The target was an alkyl hydroperoxide reductase/thiol-specific antioxidant/Mal allergen protein from Bacillaceae.

Target sequence: MELRDKQHFELSTISGDETFRLLDFKGTPLVLTFWVSWCPDCERDLKIKHELAQKIPGDELQFVMIHVTGRDTSTEAGKAFMQEKGYSFLSLSDRGTQIYDAWHCMTAPTTFIMDSNLTVLGRLNDKSSFEELMTAIGKAIQ

Starting antibody Fv, numbered sequentially along each chain: VH: QVQLVQSGAEVKKPGASVKVSCKAFGYTFTSQEIHWVRQAPGQGLEWVGWIRPKSGKTNYAQKFQGRVTMTRDTSISTAYMELSRLRSDDTAVYYCARVVGKFFALDIWGQGTMVTVSS VL: DIQMTQSPSSVSASVGDRVTIACRASESVYSMLNWYQQRPGKAPQLLIYAAKILQSGVPSRFSGSGSGTDFTLTINSLQPEDFATYYCQQSFGLHDTFGGGTKLEIK

All structures and binding changes were predicted by a model assessing each variant's interface, rather than measured.

The first mutant, heavy-chain Phe104Tyr, was a far poorer predicted binder than the starting design. In CDR-H3, Phe104 had rested against target Lys55 and Ile56. Tyrosine adds only a hydroxyl, which can be costly to bury without a partner, but the mutant could not be placed reliably on the target, so the cause remained uncertain. The starting design stayed the parent.

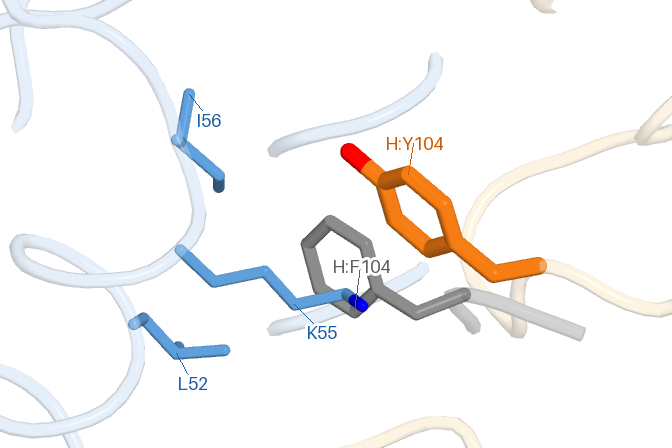
Heavy-chain Phe104Tyr, with the old side chain in gray, the new one in orange and target Leu52, Lys55 and Ile56 in blue. The close-ups each come from a single predicted structure, whose polar contacts are dashed; the text counts only contacts that most of the models share.

Heavy-chain Lys102Leu had a strongly positive predicted effect. The lysine, also in CDR-H3, had lain against target Met134; leucine kept that contact and reached Ile137 as well. A nonpolar side chain probably suited this hydrophobic stretch of helix better than one whose charged tip needs water or an acidic partner. This mutant became the parent.

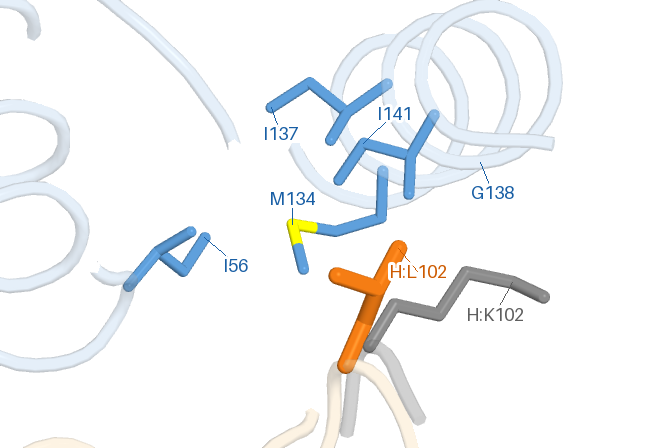
Heavy-chain Lys102Leu with target Ile56, Met134, Ile137, Gly138 and Ile141.

With heavy-chain Phe104Ile, the predicted effect was strongly negative. Isoleucine still touched target Lys55 but lost the contact that phenylalanine had made with Ile56. Hydrophobicity alone was apparently insufficient here, since a shorter, branched side chain cannot fill the same space as a flat ring. Phe104 was retained.

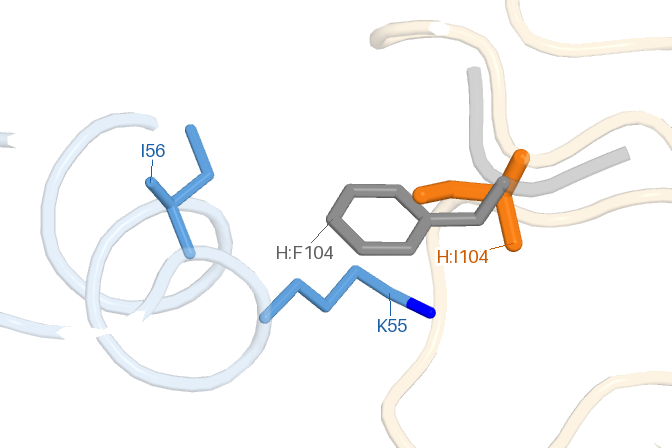
Heavy-chain Phe104Ile beside target Lys55 and Ile56.

Heavy-chain Phe103Tyr gave a better predicted binder and was carried forward. In the parent, this CDR-H3 ring had met only target Met134, whereas tyrosine lay against both Phe130 and Met134. The neighboring heavy-chain Leu102 lost its own contact with Met134. Broader packing by the ring may have outweighed that loss; no hydrogen bond from the new hydroxyl to the target was seen.

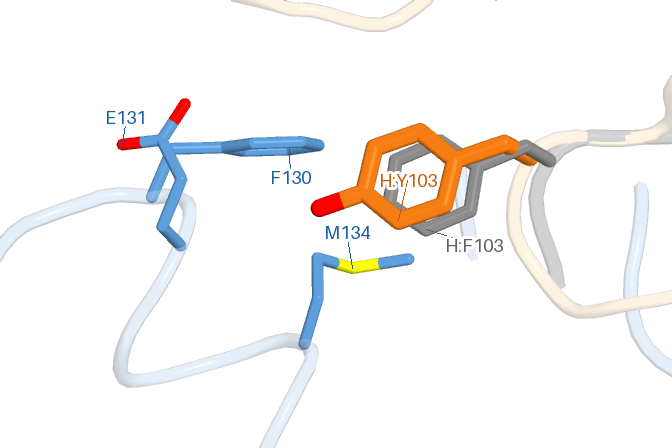
Heavy-chain Phe103Tyr with target Phe130, Glu131 and Met134.

The predicted effect of light-chain Phe92Tyr, in CDR-L3, was neutral. Phenylalanine had contacted target Ile48 and Glu51, and tyrosine kept only the contact with Glu51. Either ring seemed acceptable, which suggested that touching Ile48 from this position was not essential. The parent was unchanged.

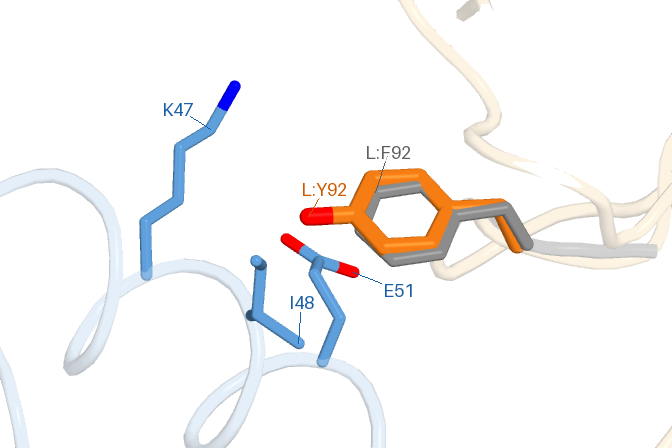
Light-chain Phe92Tyr near target Lys47, Ile48 and Glu51.

The double mutant light-chain Ser91Thr + Gly93Ser was a better predicted binder and became the parent. Both CDR-L3 positions formed hydrogen bonds to target Lys55 through their backbones, before and after replacement, so the contacts did not explain the gain. Threonine's branching and the removal of a flexible glycine might have steadied the loop, but neither replacement was tested alone, and neither could be given the credit.

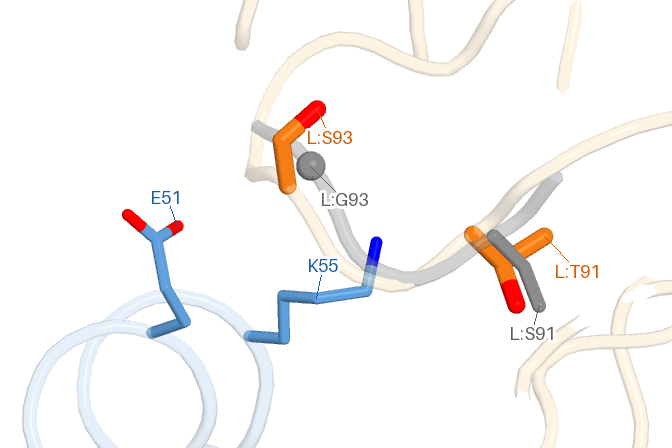
Light-chain Ser91Thr + Gly93Ser with target Glu51 and Lys55.

Heavy-chain Leu102Phe produced a poorer predicted binder. Leucine had been seated against target Ile137, while phenylalanine met Met134 and Gly138 instead. Like the original lysine, the ring failed to engage Ile137, suggesting that the fit of an aliphatic side chain against that residue mattered more than added bulk. Leucine stayed.

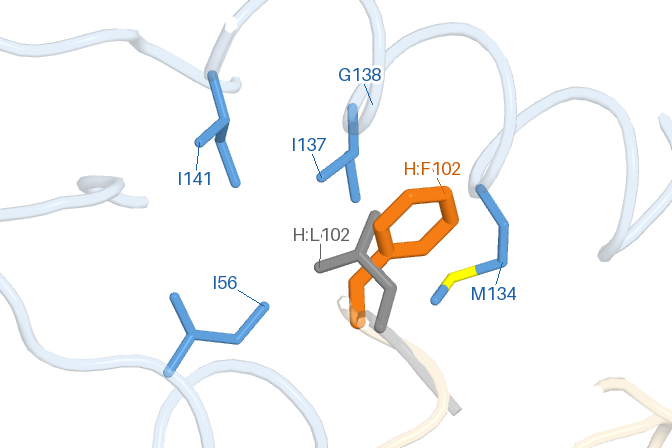
Heavy-chain Leu102Phe with target Ile56, Met134, Ile137, Gly138 and Ile141.

Light-chain Glu27Tyr left predicted binding about the same and was not adopted. The CDR-L1 glutamate had formed a salt bridge with target Lys47, which tyrosine only grazed. The bridge may have contributed little, as often happens when water competes for the charged groups.

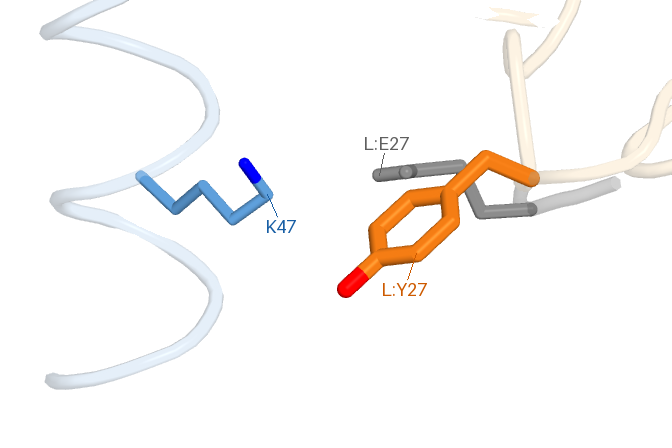
Light-chain Glu27Tyr beside target Lys47.

For light-chain Tyr30Trp, also in CDR-L1, the predicted effect was negligible. Tryptophan preserved tyrosine's contacts with target Ile48 and Phe130 and extended to Arg44. There appeared to be room for a larger aromatic group, but the extra reach brought no evident advantage, and the parent kept Tyr30.

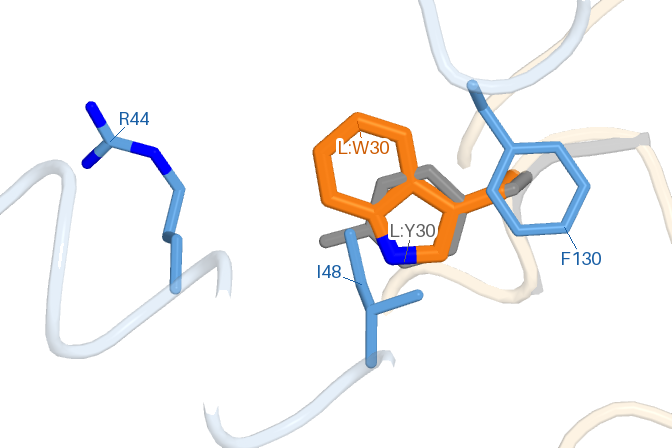
Light-chain Tyr30Trp with target Arg44, Ile48 and Phe130.

The light-chain Glu27Asn mutant was neither a better nor a poorer predicted binder. The shorter, uncharged asparagine gave up the salt bridge to target Lys47 and made no lasting contact in its place. This strengthened the inference that the bridge was dispensable. The replacement was set aside.

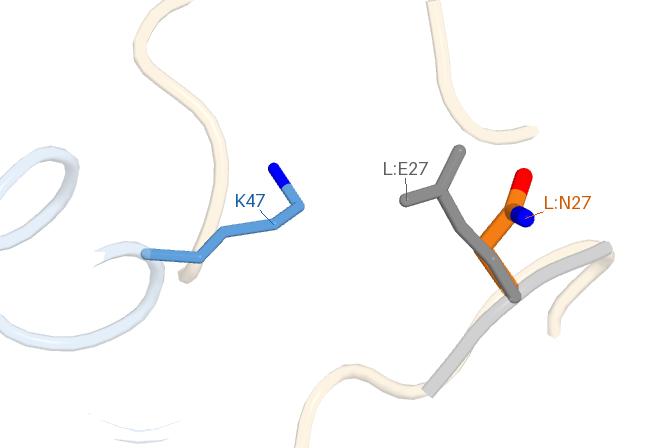
Light-chain Glu27Asn with target Lys47.

Together, heavy-chain Leu102Asn + Phe104Trp had a negative predicted effect. Asn102 exchanged leucine's contact with target Ile137 for packing against Met134 and a hydrogen bond to its backbone. Trp104 spread across target Leu52, Lys55 and Ile56, where phenylalanine in this parent had touched only Lys55. Meanwhile, light-chain Asp96 lost its salt bridge to target Lys55. A polar residue on the hydrophobic helix, crowding around the lysine, or both could have outweighed the new contacts. The two effects could not be separated, and neither replacement was kept.

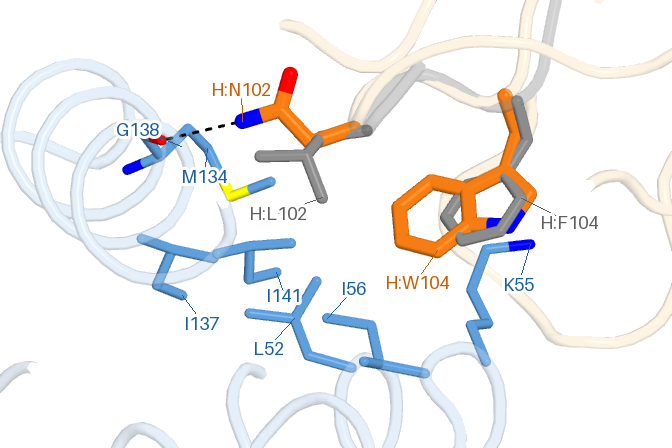
Heavy-chain Leu102Asn + Phe104Trp with target residues including Leu52, Lys55, Ile56, Met134 and Ile137.

Light-chain Ser93Asp made no appreciable difference to predicted binding. Its backbone hydrogen bond to target Lys55 persisted, and the adjacent light-chain Leu94 gained a contact with that lysine. A bond made by the main chain can survive a change of side chain, which may explain the tolerance. Ser93 remained in the parent.

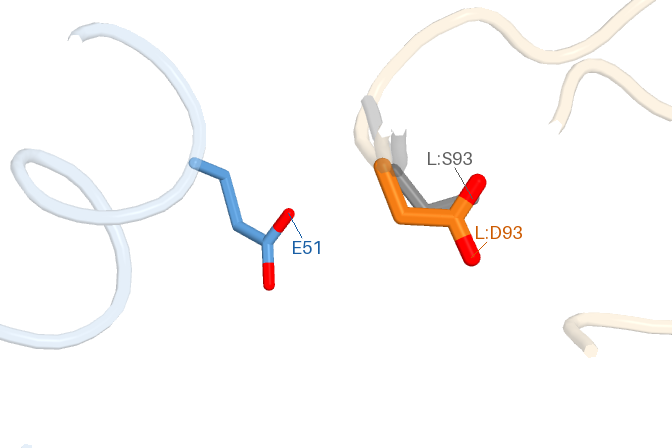
Light-chain Ser93Asp near target Glu51.

In CDR-L2, light-chain Ile53Thr had a neutral predicted effect. Neither residue made a persistent contact with the target, so the change from a nonpolar to a small polar side chain presumably had little to act on. It was not carried forward.

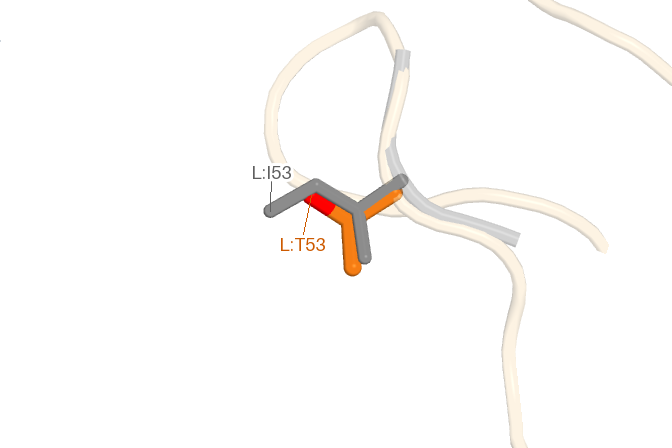
Light-chain Ile53Thr, with no target residue close enough to be drawn.

Light-chain Glu27Asp yielded a predicted binder on a par with the parent. Although shorter by a methylene group, aspartate maintained the salt bridge to target Lys47. Keeping the bridge thus made as little difference as removing it had, and Glu27 was left in place.

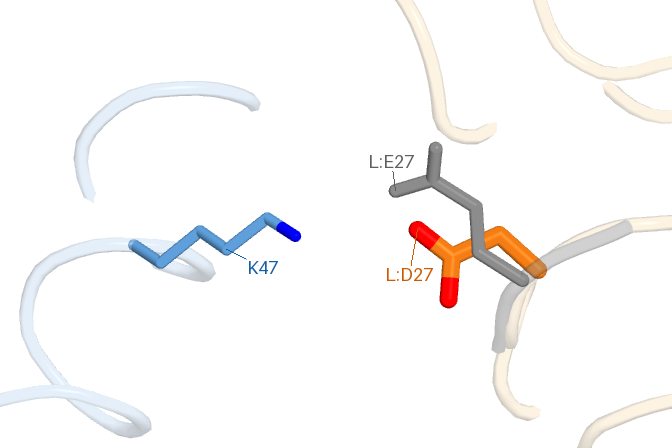
Light-chain Glu27Asp beside target Lys47.

The best design overall combined heavy-chain Lys102Leu + Phe103Tyr with light-chain Ser91Thr + Gly93Ser. It was a far better predicted binder than the starting design, and its interface was modelled with confidence.

Final sequence: VH: QVQLVQSGAEVKKPGASVKVSCKAFGYTFTSQEIHWVRQAPGQGLEWVGWIRPKSGKTNYAQKFQGRVTMTRDTSISTAYMELSRLRSDDTAVYYCARVVGLYFALDIWGQGTMVTVSS VL: DIQMTQSPSSVSASVGDRVTIACRASESVYSMLNWYQQRPGKAPQLLIYAAKILQSGVPSRFSGSGSGTDFTLTINSLQPEDFATYYCQQTFSLHDTFGGGTKLEIK

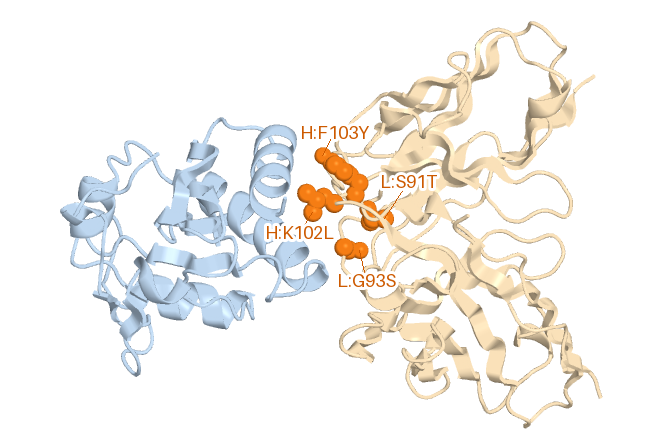
The whole final complex, with the target in pale blue, the binder in pale orange and side chains that differ from the start as orange spheres.

Against this target, the predictions favored a closely fitted CDR-H3: leucine at heavy-chain 102 against target Ile137, tyrosine at heavy-chain 103 against target Phe130 and Met134, and phenylalanine at heavy-chain 104 against target Lys55. They also favored light-chain Thr91 and Ser93 as a pair, whose backbones held the same lysine alongside the salt bridge from light-chain Asp96.

Other contacts completed the interface, although these positions were never varied. Heavy-chain Arg52 bonded to the backbone of target Gln54 and Lys55, and heavy-chain Lys54 paired with target Asp59. Light-chain Ser31, Met32 and Leu94 engaged target Glu131, Phe130 and Glu51, respectively. Among the varied positions, light-chain 30 and 92 accepted another aromatic ring, while light-chain 27 and 53 were indifferent to the replacements tried.

The predictions argued against lysine or phenylalanine at heavy-chain 102, tyrosine or isoleucine at heavy-chain 104, and the combination of heavy-chain Asn102 with Trp104. They favored side chains of matching shape and polarity on the target's hydrophobic helix and around its Lys55, with no reward for extra bulk alone.